# Changing a minibinder against an Enterobacteriaceae cupin

The target was a cupin superfamily protein from Enterobacteriaceae.

Target sequence: MEYQLTLNWPDFLERHWQKRPVVLKRGFNNFIDPISPDELAGLAMESEVDSRLVSHQDGKWQVSHGPFESYDHLGETNWSLLVQAVNHWHEPTAALMRPFRELPDWRIDDLMISFSVPGGGVGPHLDQYDVFIIQGTGRRRWRVGEKLQMKQHCPHPDLLQVDPFEAIIDEELEPGDILYIPPGFPHEGYALEMR

Starting binder sequence: RLLASSDDDDAHFQIKINVFNGDPEEFFRDYQAFKEYKKEFEEMVEDDDDDDDEEEEERISQRFYIRREEKRFNRLLRKLSGYEEFRPYLR

The predicted pose of the binder on its target:
């Protein structure tokens, strides 16, 4: 599959890159997920693949690390499967990185994919990377806050979050939409209910 | 195994591309700062056996940060060793 990114790179680099978060609506037209849910779940069963299940049920955060043997115990809401560096294990997924070649190859670290049911997410957090968040199948609400000194805490030993923040971006992303976030901007995303 | 809902769309995909920020000098400056931070944390933990609950909670957050960042730096160092821009800073 060949992915075509609709992005004015000179304008983006001048105005947003390492400066301000931005939503790029329809950065990909007719976006098709590079991997199926079953393929992603299969990767998370491999001992060499870095994966997590994150849930938030009844106000309580839980984190389980792969490899996983079964998914039968999972409910219908409020969890996510996160798989790191999918581009190392899945060639069609690696093709999604090619449209970002306006950036030097050494800047592109890895590609993480999450699969969520409604309400799934990891809570408010910070990243040390510039990130491009591409929405695939489904819809997510994304909130991004201003870059401020923020207290961090672990509601679970394997989950680092920040305190609630005032949003400067509050958007619902649809397939093919992209959210760019520079380092240090707090953000929170969760899968929406369908309909 | 997860079942792909055909058209129920209960399943939601997100793809996150992580992009290393900074030039080679900034990368290695950050790496040295991280190593110093880790060393200071490890020395502090060895010397302080009598923590209260609040100090323990903060220490858990610091341990998580250190673990995550060390993994990231190790991965990046292996990747970046193959690029000419980084050769003056390796070793």
């Amino acid at each position: 599959m060949e992915y075509q990114l609709t992005l004015n790179w000179p304008d983006f680099l001048e105005r947003h890159w390492q400066k301000r978060p931005v939503v790029l609506k329809r950065g990909f037209n007719n976006f098709i997920d590079p991997i199926s849910p079953d393929e992603l779940a299969g990767l998370a069963m491999e001992s060499e693949v870095d994966s997590r299940l994150v849930s938030h049920q009844d106000g309580k955060w839980q984190v389980s690390h792969g490899p996983f043997e079964s998914y039968d115990h999972l409910g219908e809401t409020n969890w996510s499967l996160l798989v790191q560096a999918v581009n190392h294990w899945h060639e069609p997924t690696a093709a999604l990185m090619r449209p970002f070649r306006e950036l030097p190859d050494w800047r592109i670290d890895d590609l993480m994919i999450s699969f969520s049911v409604p309400g799934g997410g990891v809570g408010p957090h910070l990243d040390q990377y510039d990130v491009f968040i591409i929405q695939g199948t489904g819809r997510r609400r994304w909130r991004v806050g201003e870059k401020l000194q923020m207290k961090q805490h672990c509601p679970h030993p394997d989950l680092l979050q920040v305190d609630p923040f005032e949003a400067i971006i509050d958007e619902e992303l649809e397939p093919g939409d992209i959210l760019y976030i520079p380092p240090g901007f707090p953000h929170e995303g969760y899968a929406l209910e369908m309909r | 195994r997860l079942l792909a809902s055909s058209d129920d769309d209960d399943a939601h995909f997100q793809i996150k591309i992580n992009v290393f920020n900074g030039d080679p000098e900034e990368f290695f400056r950050d790496y040295q700062a991280f190593k110093e931070y880790k060393k200071e944390f490890e020395e502090m933990v060895e010397d302080d056996d009598d923590d209260d609950d609040e100090e323990e909670e903060e220490r858990i957050s610091q341990r998580f940060y250190i673990r995550r960042e060390e993994k990231r730096f190790n991965r990046l160092l292996r990747k970046l060793s193959g690029y000419e821009e980084f050769r003056p800073y390796l070793r």

All structures and binding outcomes here were computed, and none was measured.

## F to L at position 13, N to S at 21, S to A at 61

According to the prediction, this mutant bound better than the starting binder, and it became the working design. In the binder's first strand, L13 touched less of the target than phenylalanine had, but kept backbone hydrogen bonds to target Q135, G136 and T137. Binder loop residue N21 had only grazed the surface, whereas serine's hydroxyl could reach the target's D130 and form a hydrogen bond. A61, in the binder's second helix, settled against target H153. That new bond plausibly helped, although no change was tested alone.

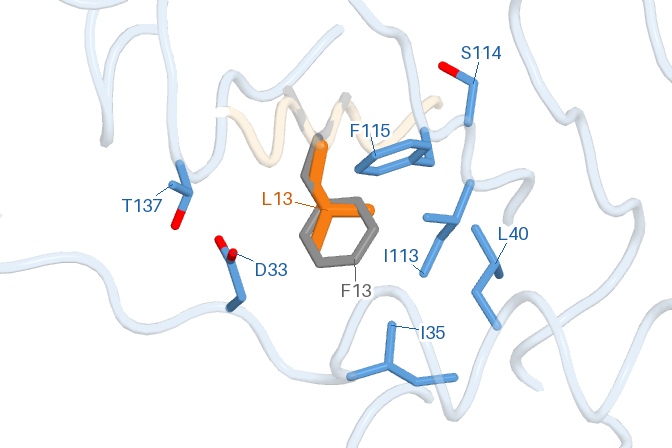
F to L at position 13 near target D33, I113 and F115, with the old side chain gray, the new one orange and target residues blue. Each close-up shows one of several predicted models, with close polar atoms joined by dashes; the description keeps to bonds found in a majority of the models.

## I to F at position 60, E to F at 69, K to E at 79

Against the target, this form was predicted to perform worse than the working design. In the binder's second helix, F60 retained contact with target C154, and F69 packed against target Q128. Binder K79 had lain against target W106 and donated a hydrogen bond to the I108 backbone; glutamate lost both and bonded to H88 instead. Putting negative charge near the target's D105 and D109 may have been costly.

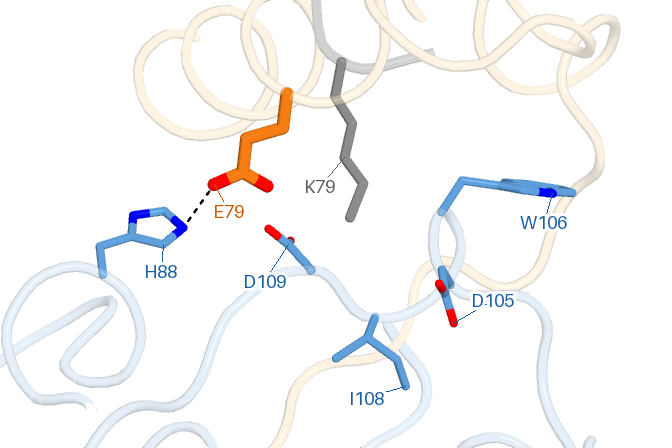
K to E at position 79 near target H88, D105, W106 and D109.

## L to F at position 2

This change likely left complex formation unaffected, so the working design stayed. Near the binder's N-terminus, leucine already covered target D38, A41, M45 and Y71. The ring also reached G42, apparently to little benefit.

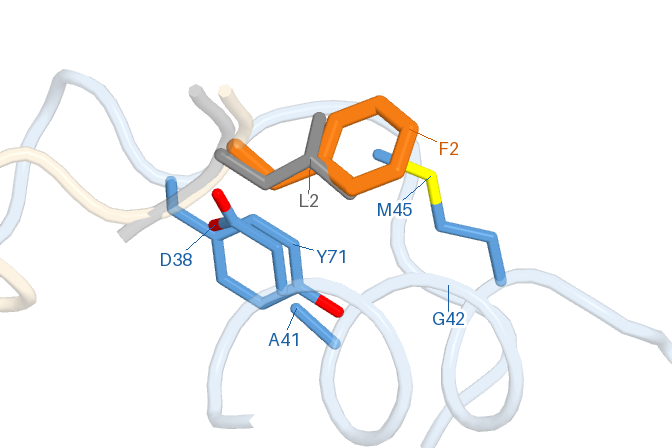
L to F at position 2 near target A41, G42, M45 and Y71.

## H to Y at position 12, Q to I at 14, R to Y at 75

Swapped into the working design, these changes did not appreciably alter predicted binding and were not kept. Binder strand residues Y12 and I14 preserved backbone pairing with target S116 and S114, although isoleucine lost glutamine's hydrogen bond to W142. Binder Y75 replaced a salt bridge to target D109 with a hydrogen bond and packing. These side chains seemed replaceable while the strand stayed paired.

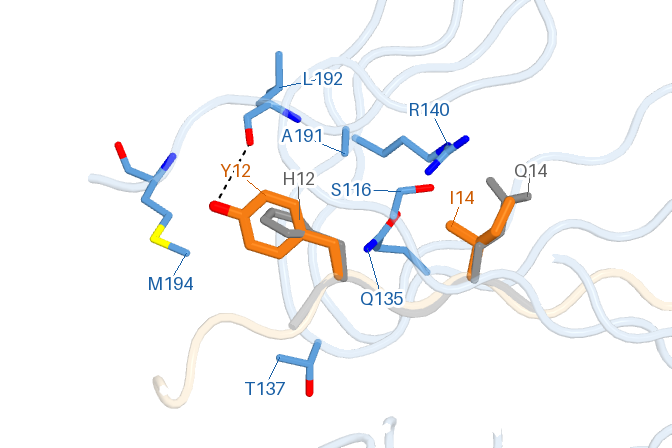
H to Y at position 12 and Q to I at 14 near target S116, R140, A191 and M194.

## Q to G at position 14, R to S at 68

According to the prediction, this mutant bound about as well as the working design, which was retained. Glycine gave up all of binder Q14's contacts with target I133, R140 and W142, yet still paired with the S114 backbone. Binder R68 had scarcely touched the target, and serine made no lasting contact. Position 14 apparently mattered mainly for its backbone.

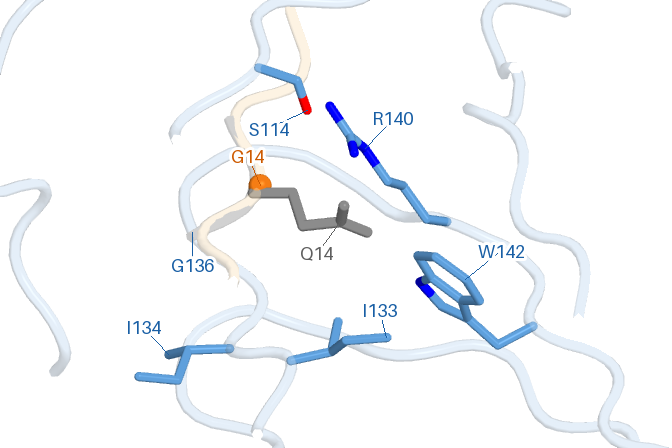
Q to G at position 14 near target S114, I133, R140 and W142.

## I to L at position 17, F to H at 64

Against the target, this form was predicted to outperform the working design, and both changes were carried forward. Binder L17 kept isoleucine's contacts with target F100 and L111 and added packing against F132. Leucine branches farther from the backbone, which may have suited this hydrophobic pocket. On the binder's helix, H64 left the target's C154 to L160 stretch for H65, while binder A61 picked up target P157 and D158. Either change could have produced the gain.

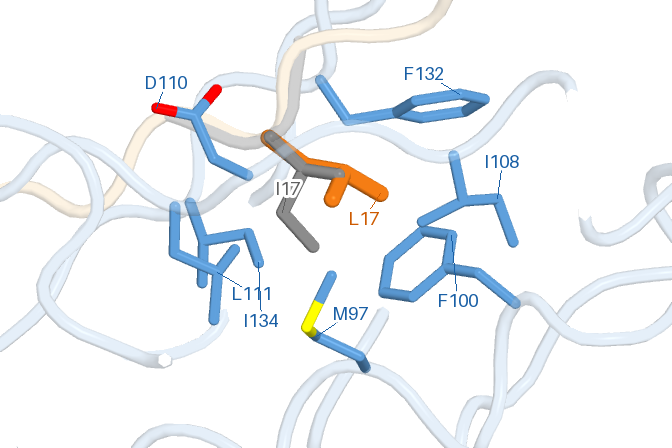
I to L at position 17 near target F100, L111 and F132.

## L to I at position 13, K to M at 79

These changes likely disfavored complex formation and were dropped. Binder I13 made the same contacts as leucine. M79 still lay against target W106 but, lacking lysine's amine, lost the hydrogen bonds to the D105 and I108 backbone. As with the earlier glutamate, suspicion fell on losing the lysine, though neither mutant isolated it.

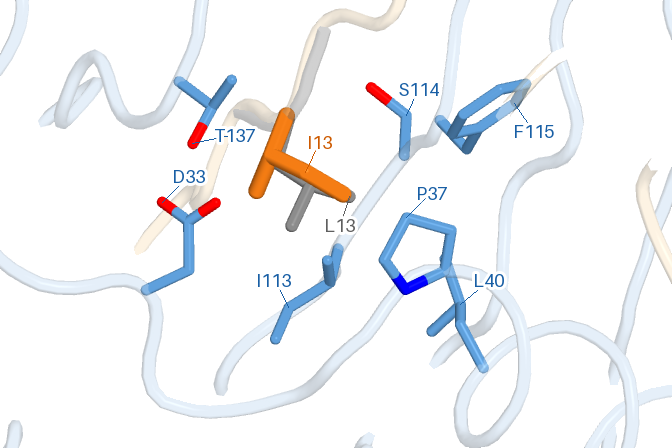
L to I at position 13 near target D33, P37 and F115.

## S to D at position 5, L to D at 17, F to M at 20

Swapped into the working design, these changes severely impaired predicted binding and were discarded. No reliable bound arrangement emerged, so the new contacts were unknown. Binder S5 had been peripheral, but F20 had rested on target W106 and R107, and L17 among F100, L111 and F132. Burying a charged aspartate in that oily pocket was the most plausible, though unproven, cause.

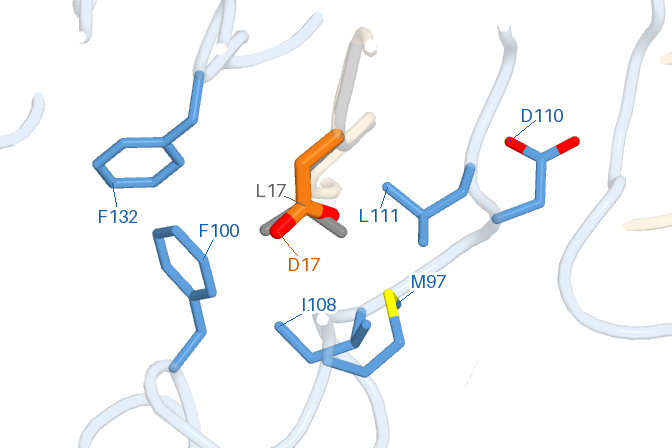
L to D at position 17 near target F100, L111 and F132.

## H to V at position 12, R to H at 75

According to the prediction, this mutant bound much like the working design and did not replace it. Binder V12 lost histidine's hydrogen bond to the target's L192 backbone but stayed paired with S116. Binder H75 traded salt bridges with target D109 and D110 for a hydrogen bond to D109. Again, neither original side chain appeared essential.

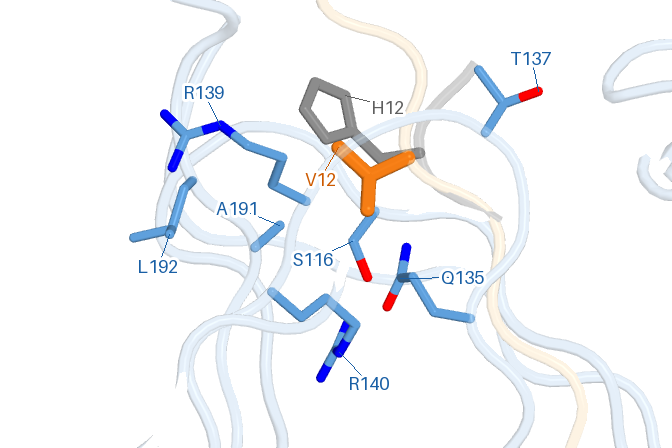
H to V at position 12 near target S116, R140, A191 and L192.

## V to N at position 19

Against the target, this form was predicted to fare worse than the working design. Binder V19 had packed against target L103, R107 and F132 while pairing with the D130 backbone. Asparagine only brushed R107 and Q128, and the binder shifted, breaking even the distant pairing of its H12 with target S116. This lone change suggested that a nonpolar side chain here anchored the strand.

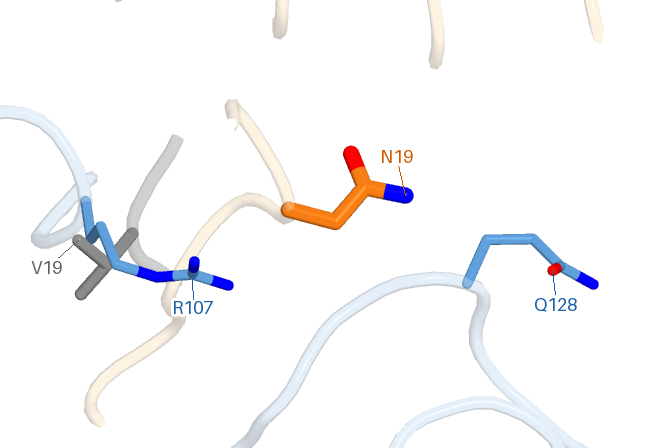
V to N at position 19 near target R107 and Q128, with the old binder overlaid on the new pose.

## L to G at position 3, D to E at 9, A to T at 11

These changes likely hindered complex formation and were set aside. Binder L3 had covered target P37, A41, Y71 and F115, whereas glycine held no stable contact. Binder T11 kept target F115 but lost P37, and E9 remained marginal, like the aspartate before it. Losing the leucine's hydrophobic cover was a reasonable explanation, although binder L2 partly filled in.

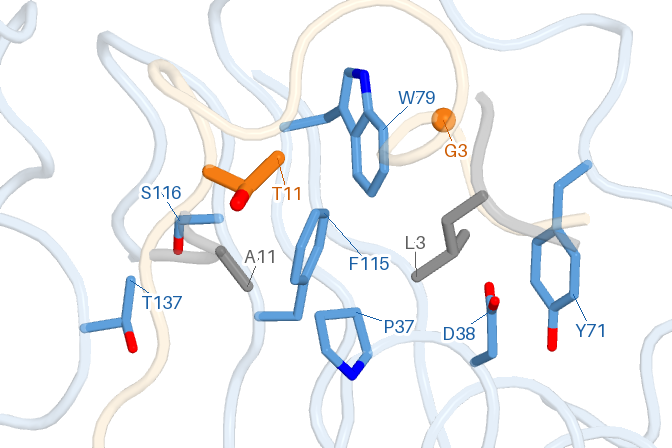
A to T at position 11 and L to G at 3 near target P37, Y71 and F115.

## H to Y at position 12, V to Y at 19

Swapped into the working design, this pair weakened predicted binding and was not kept. The binder's strand slipped, so Y12 paired with target S114 instead of S116. Binder Y19 left valine's pocket for target Q128, Y129 and P183. Because Y12 had been tolerated earlier, Y19 was the likelier cause, perhaps being too bulky for the pocket.

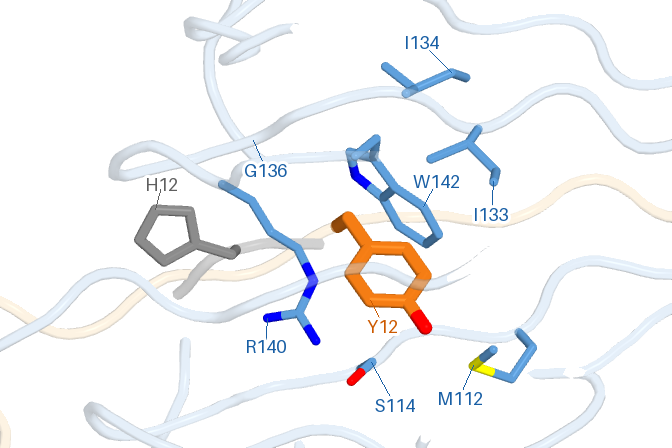
H to Y at position 12 near target S114, R140 and W142, with the old binder overlaid on the new pose.

## F to Y at position 20

According to the prediction, this mutant bound better, and it became the working design. Just beyond the binder's strand, tyrosine preserved phenylalanine's packing on target W106 and R107 and its backbone bonds to R107, while also reaching Y129. Binder R72 gained salt bridges with target D109 and D110. The added hydroxyl seemed to extend the ring's reach without disturbing its fit.

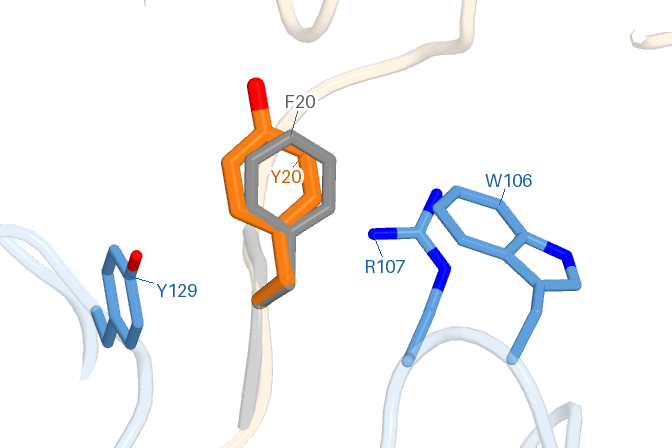
F to Y at position 20 near target W106, R107 and Y129.

## S to A at position 5, E to L at 57

Against the target, this form was predicted to fall short of the working design. Both original binder residues had made only glancing contacts. A5 packed on target F115, L57 made no lasting contact, and binder L13 lost its bond to target Q135. These small differences did not clearly explain the outcome.

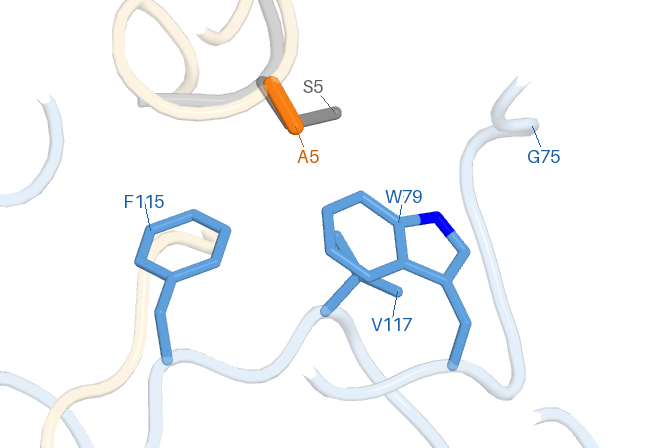
S to A at position 5 near target W79, F115 and V117.

## D to R at position 10

This change likely disfavored complex formation and was dropped. In the binder's N-terminal loop, aspartate had only skimmed the target, whereas arginine formed a salt bridge with target E76. Elsewhere, binder K71 lost its bridge to target D50. The contacts left the cause uncertain, but a new charge pair was no guarantee of improvement.

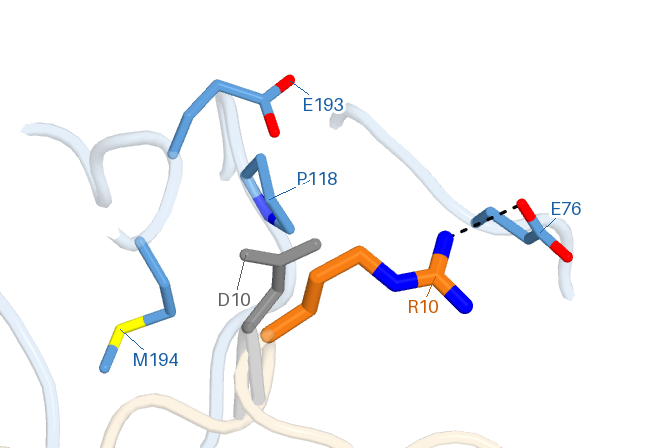
D to R at position 10 near target E76, P118 and M194.

## The final design

The best design overall was the mutant that introduced Y20, which also carried L13, L17, S21, A61 and H64. It was predicted to bind far better than the starting binder, with a confidently modelled interface.

Final binder sequence: RLLASSDDDDAHLQIKLNVYSGDPEEFFRDYQAFKEYKKEFEEMVEDDDDDDDEEEEERIAQRHYIRREEKRFNRLLRKLSGYEEFRPYLR

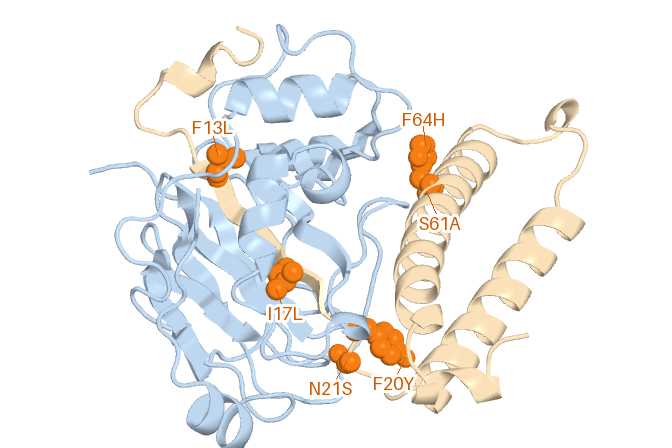
The final complex, with the target pale blue, the binder pale orange and side chains differing from the start as orange spheres.

## What this target wants

The predictions favored a binder strand, positions 12 to 19, paired by its backbone with target D109 to S116 on one side and D130 to T137 on the other. Its hydrophobic face carried L13, I15 (never varied), L17 and a compact V19, while positions 12 and 14 tolerated varied side chains. Beyond the strand, the predictions favored tyrosine at 20 against target W106, R107 and Y129, and were consistent with a small hydrogen-bonding residue at 21 beside target D130.

The favored design also kept a hydrophobic side chain at 3 and lysine at 79, though the evidence for both came from combined changes. Its basic helix residues faced the target's D50, D109 and D110, with R75 apparently replaceable. The predictions argued against asparagine at 19 and arginine at 10 and, less directly, against charge at 17, a bulky ring at 19 and accompanying slips in strand pairing.